# Designing a nanobody against IscA

The target is IscA from Propionibacteriales, an iron-binding protein of Fe-S cluster assembly. Its strands mix greasy side chains with polar and acidic ones, so a binder has to cover nonpolar surface without leaving buried polar groups unpaired. All structures and effects described here are computed rather than measured, with each outcome resting on how a prediction rates the interface.

Target sequence: MFSQFSQGAILLALTSNAALVIQSLTNSPDLPGSAGLRITALPEDQQSLSLAVAPEPAAGDTVVEEQGARVFLEPSASSMLDQMVLDAEVDAQGSVQFFLGTQSGGPSPSDDGAPA

Starting nanobody: QVQLQESGGGLVQPGGSLRLSCAASGFTISNSGMSWVRQAPGEGREWVSYIGAFSGVKYYARSVKGRFTIARDNVKNTLYLLMDSLKSDDTAVYYCARFENSPDGSELKIHWGQGTQVTVSS

The two are predicted to dock like this:
Amino acid sequence: MFSQFSQGAILLALTSNAALVIQSLTNSPDLPGSAGLRITALPEDQQSLSLAVAPEPAAGDTVVEEQGARVFLEPSASSMLDQMVLDAEVDAQGSVQFFLGTQSGGPSPSDDGAPA
Amino acid sequence: QVQLQESGGGLVQPGGSLRLSCAASGFTISNSGMSWVRQAPGEGREWVSYIGAFSGVKYYARSVKGRFTIARDNVKNTLYLLMDSLKSDDTAVYYCARFENSPDGSELKIHWGQGTQVTVSS
């Protein structure tokens, strides 16, 4: 839904890879259907984020639902991640890491240099 | 302590070229995901380019693809953004960023530089 960035991202966007990873973390049988990945800013370092599974958003969180994944953004984290894209990289060995990626390109270079 | 220091910005004419540098200390860039992000006056931040931690695969925003190149120099511990065919729309402060994941995925640290100004003007 929010993969379109024609107006600039309103909130954090998710690539398909990031959405799949978040779904796998939050779709445990031990978790309610409202569970999501909660992102908070760490108190001692305002440029660091904590990512934790939460059963529901906390009061004041911004909720991003995209591609079947739920992300709950604490207000300070929302400010840090405004107009950013959360991506996941999967290498040939299957290692997955979360990163802030490109909003228009994604991990696959399917763009053949279309006119700007 | 992790530090990122951008340099190489300046005033350049349309069609010109510029190389931005991001000198890193406190970590080894060869195993870190790194990005360039820019912010034009009065606008939100825009992703420019990203290079993967392990694969080294490079990603570019549509607006810069074919004109900009992200690169790492592991010997100098420095990230570069090589900018060609510059346009007035490229005027912005350019920031480098580093992403540090904890092994279990419970934390993501984002380290930002101070930024370097690029102005493309005739």
């Amino acid at each position: 839904m929010f993969s379109q960035f024609s107006q600039g991202a309103i909130l954090l966007a998710l690539t398909s890879n990031a959405a799949l990873v978040i779904q796998s973390l939050t779709n445990s049988p031990d978790l309610p259907g409202s569970a999501g990945l909660r992102i908070t800013a760490l108190p001692e370092d305002q440029q660091s984020l904590s990512l934790a599974v939460a059963p529901e958003p906390a009061a004041g969180d911004t909720v991003v639902e995209e591609q079947g994944a739920r992300v709950f953004l604490e207000p300070s984290a929302s400010s840090m991640l405004d107009q950013m894209v959360l991506d996941a990289e999967v290498d040939a060995q299957g290692s997955v890491q979360f990163f802030l990626g490109t909003q228009s390109g994604g991990p696959s270079p399917s763009d053949d240099g279309a006119p700007a | 302590q992790v530090q990122l220091q951008e340099s190489g910005g300046g005033l350049v004419q349309p069609g010109g070229s510029l190389r931005l540098s991001c000198a890193a200390s406190g970590f080894t860039i060869s195993n870190s995901g790194m990005s360039w992000v820019r912010q034009a006056p009065g606008e939100g931040r825009e992703w420019v380019s990203y290079i993967g931690a392990f694969s080294g695969v490079k990603y570019y925003a549509r607006s810069v693809k074919g004109r900009f190149t992200i690169a790492r120099d592991n010997v100098k511990n420095t990230l570069y953004l090589l900018m060609d065919s510059l346009k007035s729309d490229d005027t912005a402060v350019y920031y480098c960023a580093r992403f540090e994941n904890s092994p279990d995925g419970s934390e993501l640290k984002i380290h930002w530089g101070q930024g370097t100004q690029v102005t493309v003007s005739s």

Numbering is sequential along each chain and follows no antibody scheme. The baseline is the best design so far, initially this nanobody, which cannot be placed reliably on IscA.

## Round 1: G33S/S55G

Following G33S/S55G, predicted binding is reduced. A hydroxyl is added in CDR1 and another removed from CDR2, but neither design docks convincingly, so contacts cannot explain the decline. Both mutations are dropped.

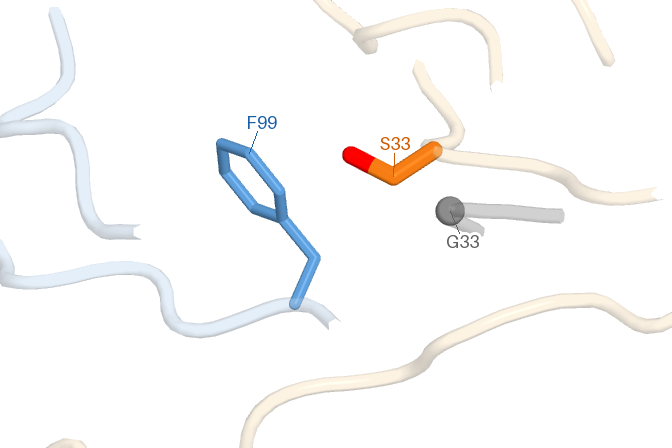
G33S near target Phe99, with the old side chain gray, the new one orange and target residues blue. Only one of the repeated predictions is pictured each time, with dashes for its possible hydrogen bonds; the text follows the consensus of the predictions, so the two can differ.

## Round 2: N101Q/S106F

Under N101Q/S106F, the modelled interface becomes weaker. CDR3 receives a longer amide and an aromatic ring, yet its placement stays too uncertain to suggest a cause. The baseline stands.

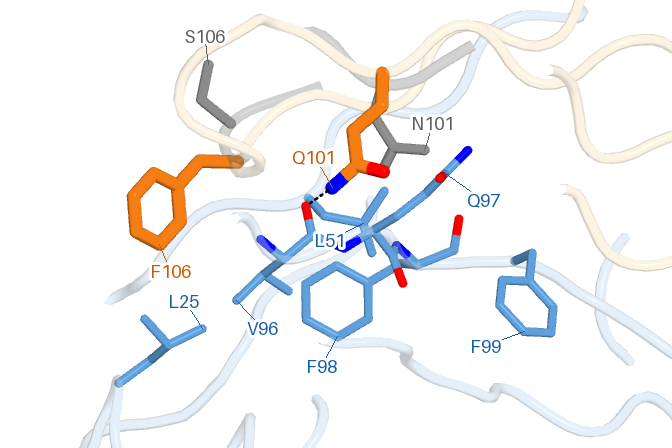
N101Q/S106F with target Leu25, Leu51 and Val96 through Phe99.

## Round 3: Y59F/F99W

If we introduce Y59F/F99W, we can expect looser binding. The pair removes a CDR2 hydroxyl and enlarges a CDR3 ring, again without a dependable pose to interpret. Neither is kept.

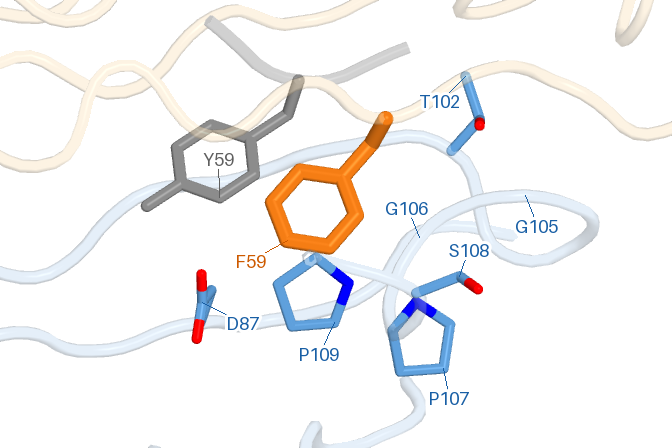
Y59F with target Asp87, Thr102 and Gly105 through Pro109.

## Round 4: F99L

Following F99L, computed binding falls. An aliphatic side chain in place of the CDR3 ring leaves the docking unresolved, and the starting design remains the baseline.

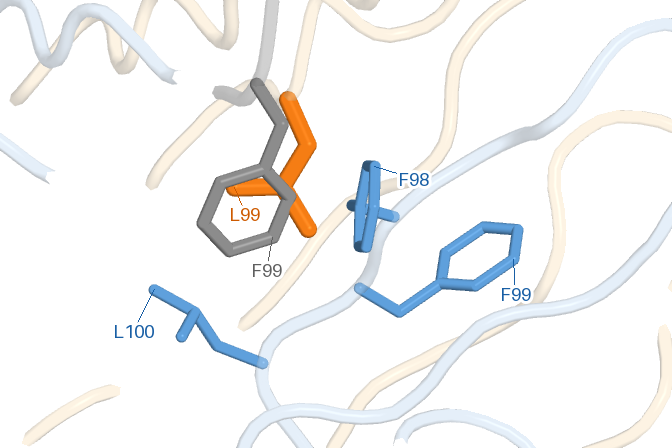
F99L beside target Phe98, Phe99 and Leu100.

## Round 5: G105L

Under G105L, the predicted interface becomes stronger. A credible pose emerges, with the new CDR3 leucine resting against target Val96 and Phe98. Covering this nonpolar patch plausibly helps the loop settle. G105L joins the baseline.

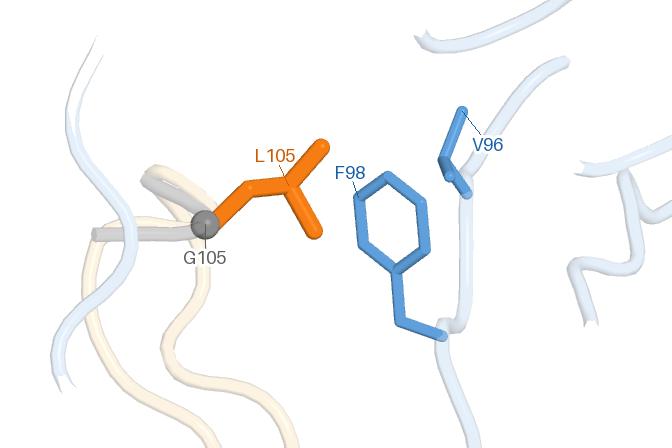
G105L beside target Val96 and Phe98.

## Round 6: I110S

With I110S introduced, we see far looser predicted binding. Binder Ile110, in CDR3, shares a backbone hydrogen bond with target Gln47, whereas the serine variant has no reliable pose. Serine offers the same backbone groups, so the branched isoleucine may help by keeping the chain extended. Isoleucine stays.

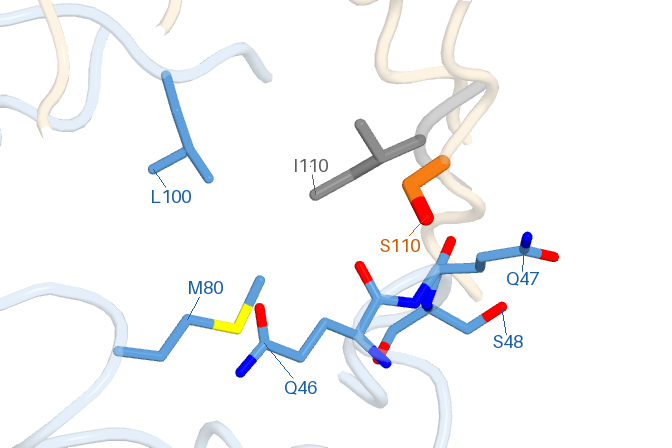
I110S laid onto the earlier pose, near target Gln46, Gln47 and Ser48.

## Round 7: G52R/A53L

Following G52R/A53L, predicted binding is enhanced. In CDR2, Gly52 only grazes target Glu89 and Phe99, while arginine packs against both and forms a salt bridge with target Asp87. Binder Leu53 keeps alanine's backbone hydrogen bond to target Glu89 and adds packing against target Gln97 and Phe99.

The pose shifts, bringing binder Trp47 onto target Leu100 and binder Tyr59 onto target Gly106 and Pro107. Charge pairing and fuller packing probably help, though the mutations' shares cannot be separated. Both are carried forward.

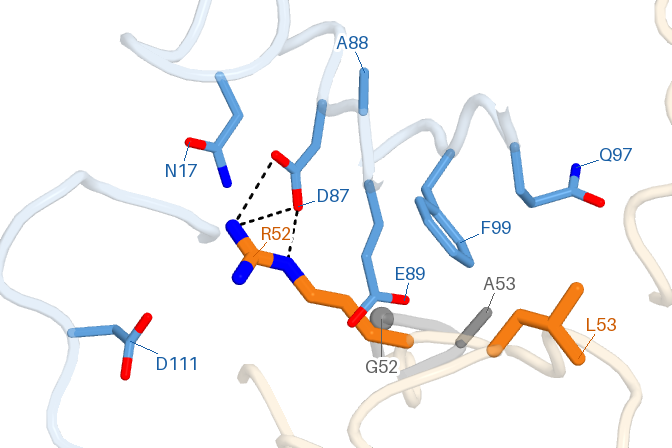
G52R/A53L with target Asp87, Glu89, Gln97 and Phe99.

## Round 8: E107L

Under E107L, the interface is expected to weaken. Glu107 in CDR3 lies against target Leu42 and Ser48 and hydrogen bonds to that serine. Leucine cannot make this bond and merely brushes target Leu42, Leu49 and Ser50. Binder Ile110 also loses its backbone bond, and binder Tyr59 its contact with target Gly106, suggesting a wider disturbance. Glutamate is retained.

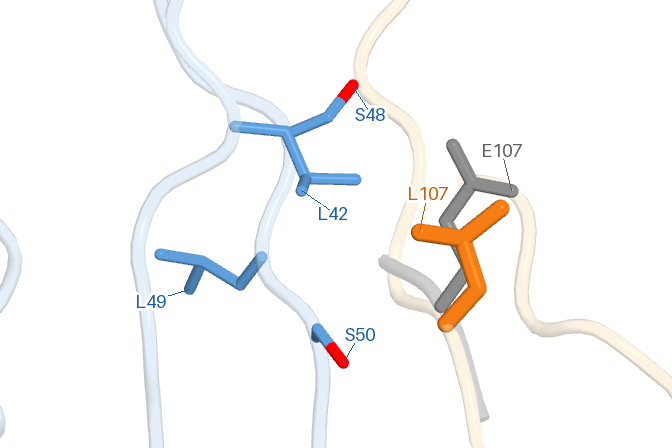
E107L with target Leu42, Ser48, Leu49 and Ser50.

## Round 9: F99W

If we introduce F99W alone, the prediction is looser binding. The binder's Phe99 contacts the target's Phe99 and Leu100, but tryptophan holds only the leucine. The larger ring seems to fit less well, despite a new contact between binder Leu105 and target Leu25. It is discarded.

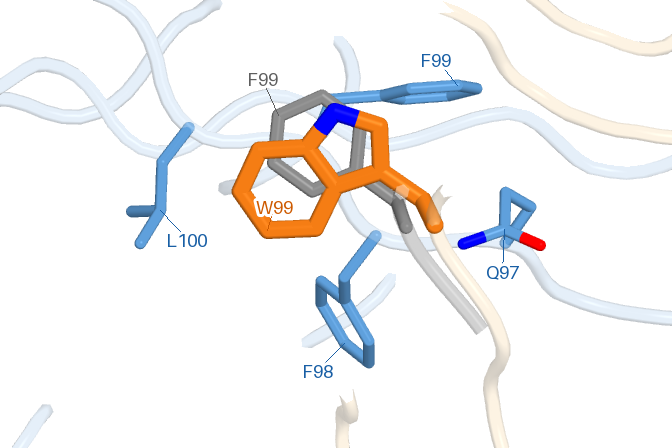
F99W beside target Gln97 through Leu100.

## Round 10: F99I

Following F99I, predicted binding is essentially unaltered. Isoleucine preserves the packing against target Phe99 and Leu100 and adds a backbone hydrogen bond to target Gln97. Binder Asn101 gains a bond to the backbone of target Val96, and binder Leu105 reaches target Leu25, while binder Phe54 leaves target Ser95. These changes appear to balance, and the baseline keeps phenylalanine.

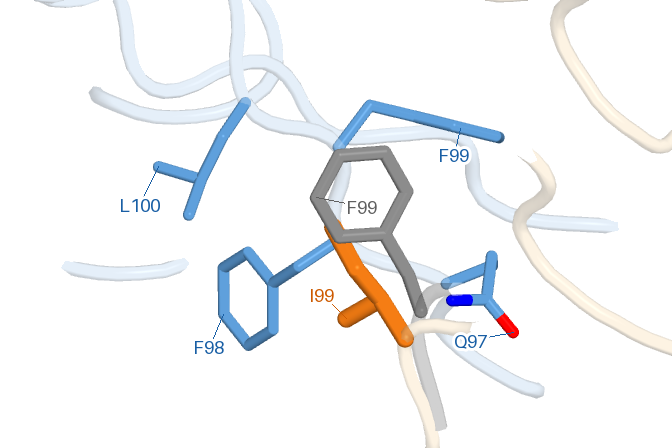
F99I beside target Gln97 through Leu100.

## Round 11: L108T

Under L108T, the modelled interface becomes much weaker. Leu108 in CDR3 pairs its backbone with target Leu49 and packs against that residue and target Phe98. Threonine still meets the ring but pairs with target Leu51 instead.

In the shifted pose, binder Trp47 loses target Met84, and binder Asn101 loses its hydrogen bonds to target Gln97 and Phe98. New contacts, including a salt bridge from binder Lys58 to target Asp112, do not compensate. Leucine's nonpolar bulk probably holds the strands in register, and it stays.

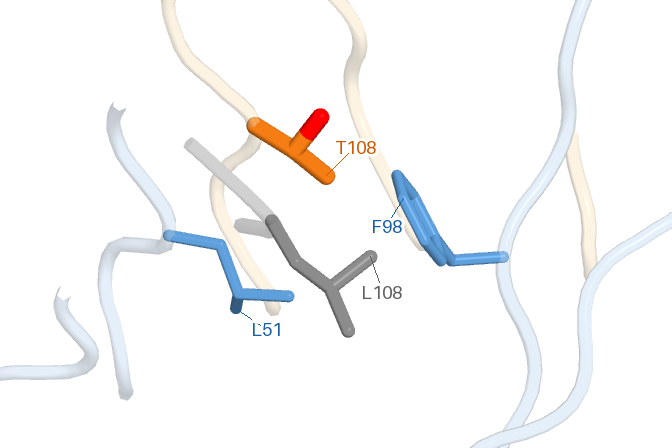
L108T near target Leu51 and Phe98, with the old binder laid onto the new pose.

## Round 12: V57R/L105G

With V57R/L105G introduced, we see tighter predicted binding. In CDR2, valine's glancing contact with target Asp111 gives way to equally light arginine contacts with target Ser108, Pro109, Ser110 and Asp112. Binder position 105 returns to glycine, giving up its packing against target Val96 and only skimming that patch. Binder Asn101 and Glu107 lose packing against target Phe98 and Ser48, respectively.

The contacts do not explain the gain, although attraction between arginine and the acidic tail is possible. Both mutations enter the baseline.

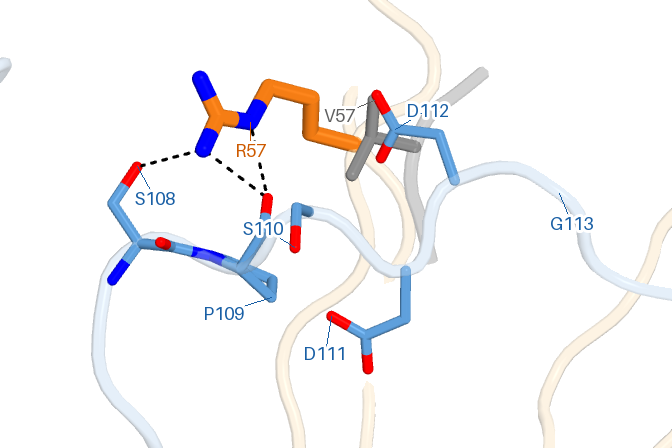
V57R beside target Ser108 through Gly113.

## Round 13: F99I

Following F99I on this baseline, computed binding is sharply reduced. Isoleucine now loses the packing against target Phe99 and Leu100 and scarcely reaches target Phe98, while binder Phe54 again leaves target Ser95. The contrast with round 10 suggests that isoleucine needs support from its surroundings, perhaps from binder Leu105. The mutation is rejected.

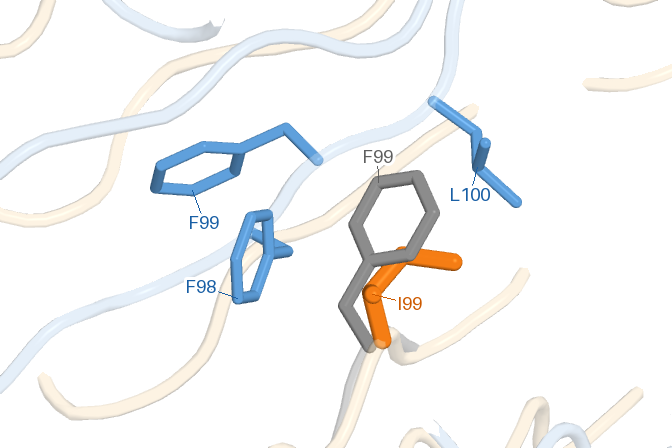
F99I with target Phe98, Phe99 and Leu100.

## Round 14: G105L/E107W

Under G105L/E107W, the predicted interface weakens. Binder Leu105 packs against target Leu25, Val96 and Phe98, but tryptophan trades glutamate's contact with target Leu42 for a faint touch along target Leu49 to Leu51. Binder Asn101 gains contacts, while binder Leu108 loses target Leu100. The added bulk may unsettle CDR3, and neither mutation is kept.

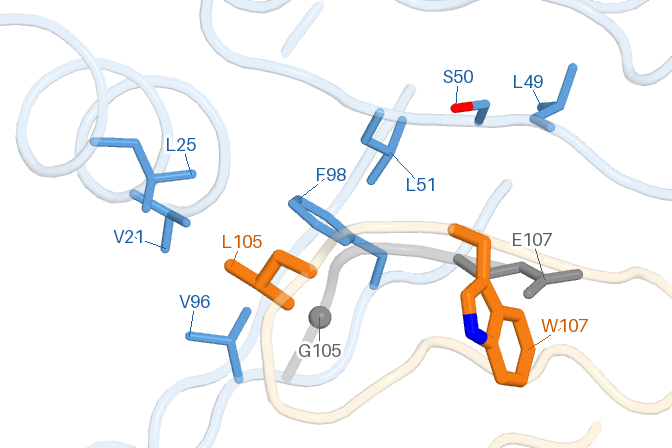
G105L/E107W with target Leu25, Leu49 through Leu51, Val96 and Phe98.

## Round 15: R57V/E107W

If we introduce R57V/E107W, we can expect roughly steady binding. Valine just grazes target Ser110, and tryptophan again gives up target Leu42. Neither Arg57 nor Glu107 of the binder looks indispensable, though opposing effects could be cancelling. The baseline is unchanged.

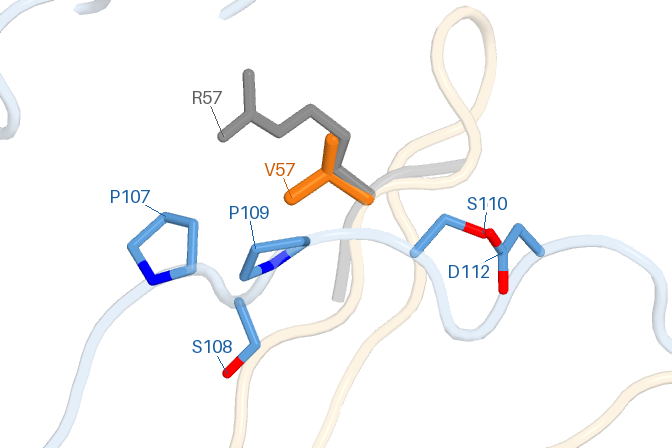
R57V with target Pro107 through Ser110 and Asp112.

## Round 16: F99I/E107W

Following F99I/E107W, modelled binding is reduced. Isoleucine replaces the ring's packing with marginal contacts to target Gln97, Phe98 and Leu100, and tryptophan sits loosely by target Leu49 to Leu51. Binder Leu108 exchanges target Leu100 for Leu51. Poorer coverage of the target's Phe99 and Leu100 is a likely cause, and the pair is dropped.

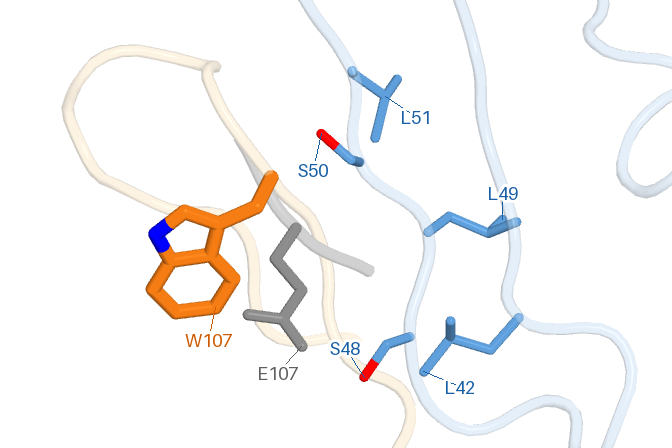
E107W with target Leu42 and Ser48 through Leu51.

## The resulting design: G52R/A53L/V57R

The best design is the round 12 baseline. Its predicted binding is far better than the starting nanobody's, and its interface is modelled with moderate confidence.

Final sequence: QVQLQESGGGLVQPGGSLRLSCAASGFTISNSGMSWVRQAPGEGREWVSYIRLFSGRKYYARSVKGRFTIARDNVKNTLYLLMDSLKSDDTAVYYCARFENSPDGSELKIHWGQGTQVTVSS

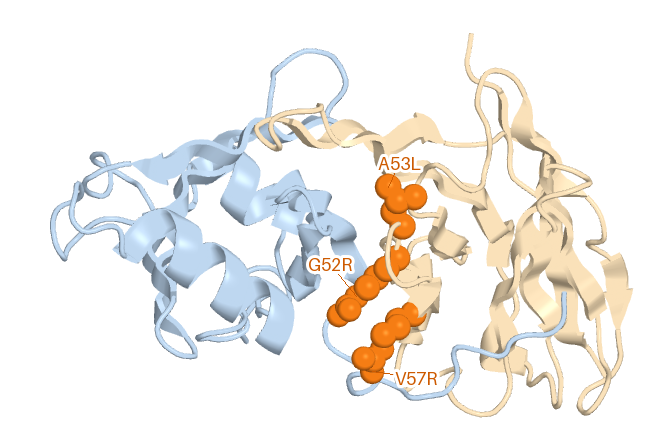
The final complex, with IscA pale blue, the nanobody pale orange and the G52R/A53L/V57R side chains as orange spheres.

## What IscA wants from a binder

The predictions favor a CDR2 that combines polar pairing with packing. Binder Arg52 and Tyr50 engage target Asp87, the backbone of binder residues 53 to 55 bonds to target Glu89, and binder Leu53 and Phe54 cover the neighboring strand surface. Framework Trp47 and binder Phe99 supply aromatic packing around target Leu100.

In CDR3, they favor an extended stretch in which binder Ser106, Leu108 and Ile110 pair their backbones with target Leu51, Leu49 and Gln47, while binder Asn101 offers its amide to target Gln97 and the Phe98 backbone. Glutamate is a sound choice at binder position 107. Preferences at binder positions 57 and 105 are less settled, since Leu105 helps early but is absent from the best design.

The predictions argue most strongly against small polar residues at binder positions 108 and 110. They also discourage leucine at binder position 107 and replacement of binder Phe99, where no alternative tried improves on phenylalanine and isoleucine is tolerated in only one background.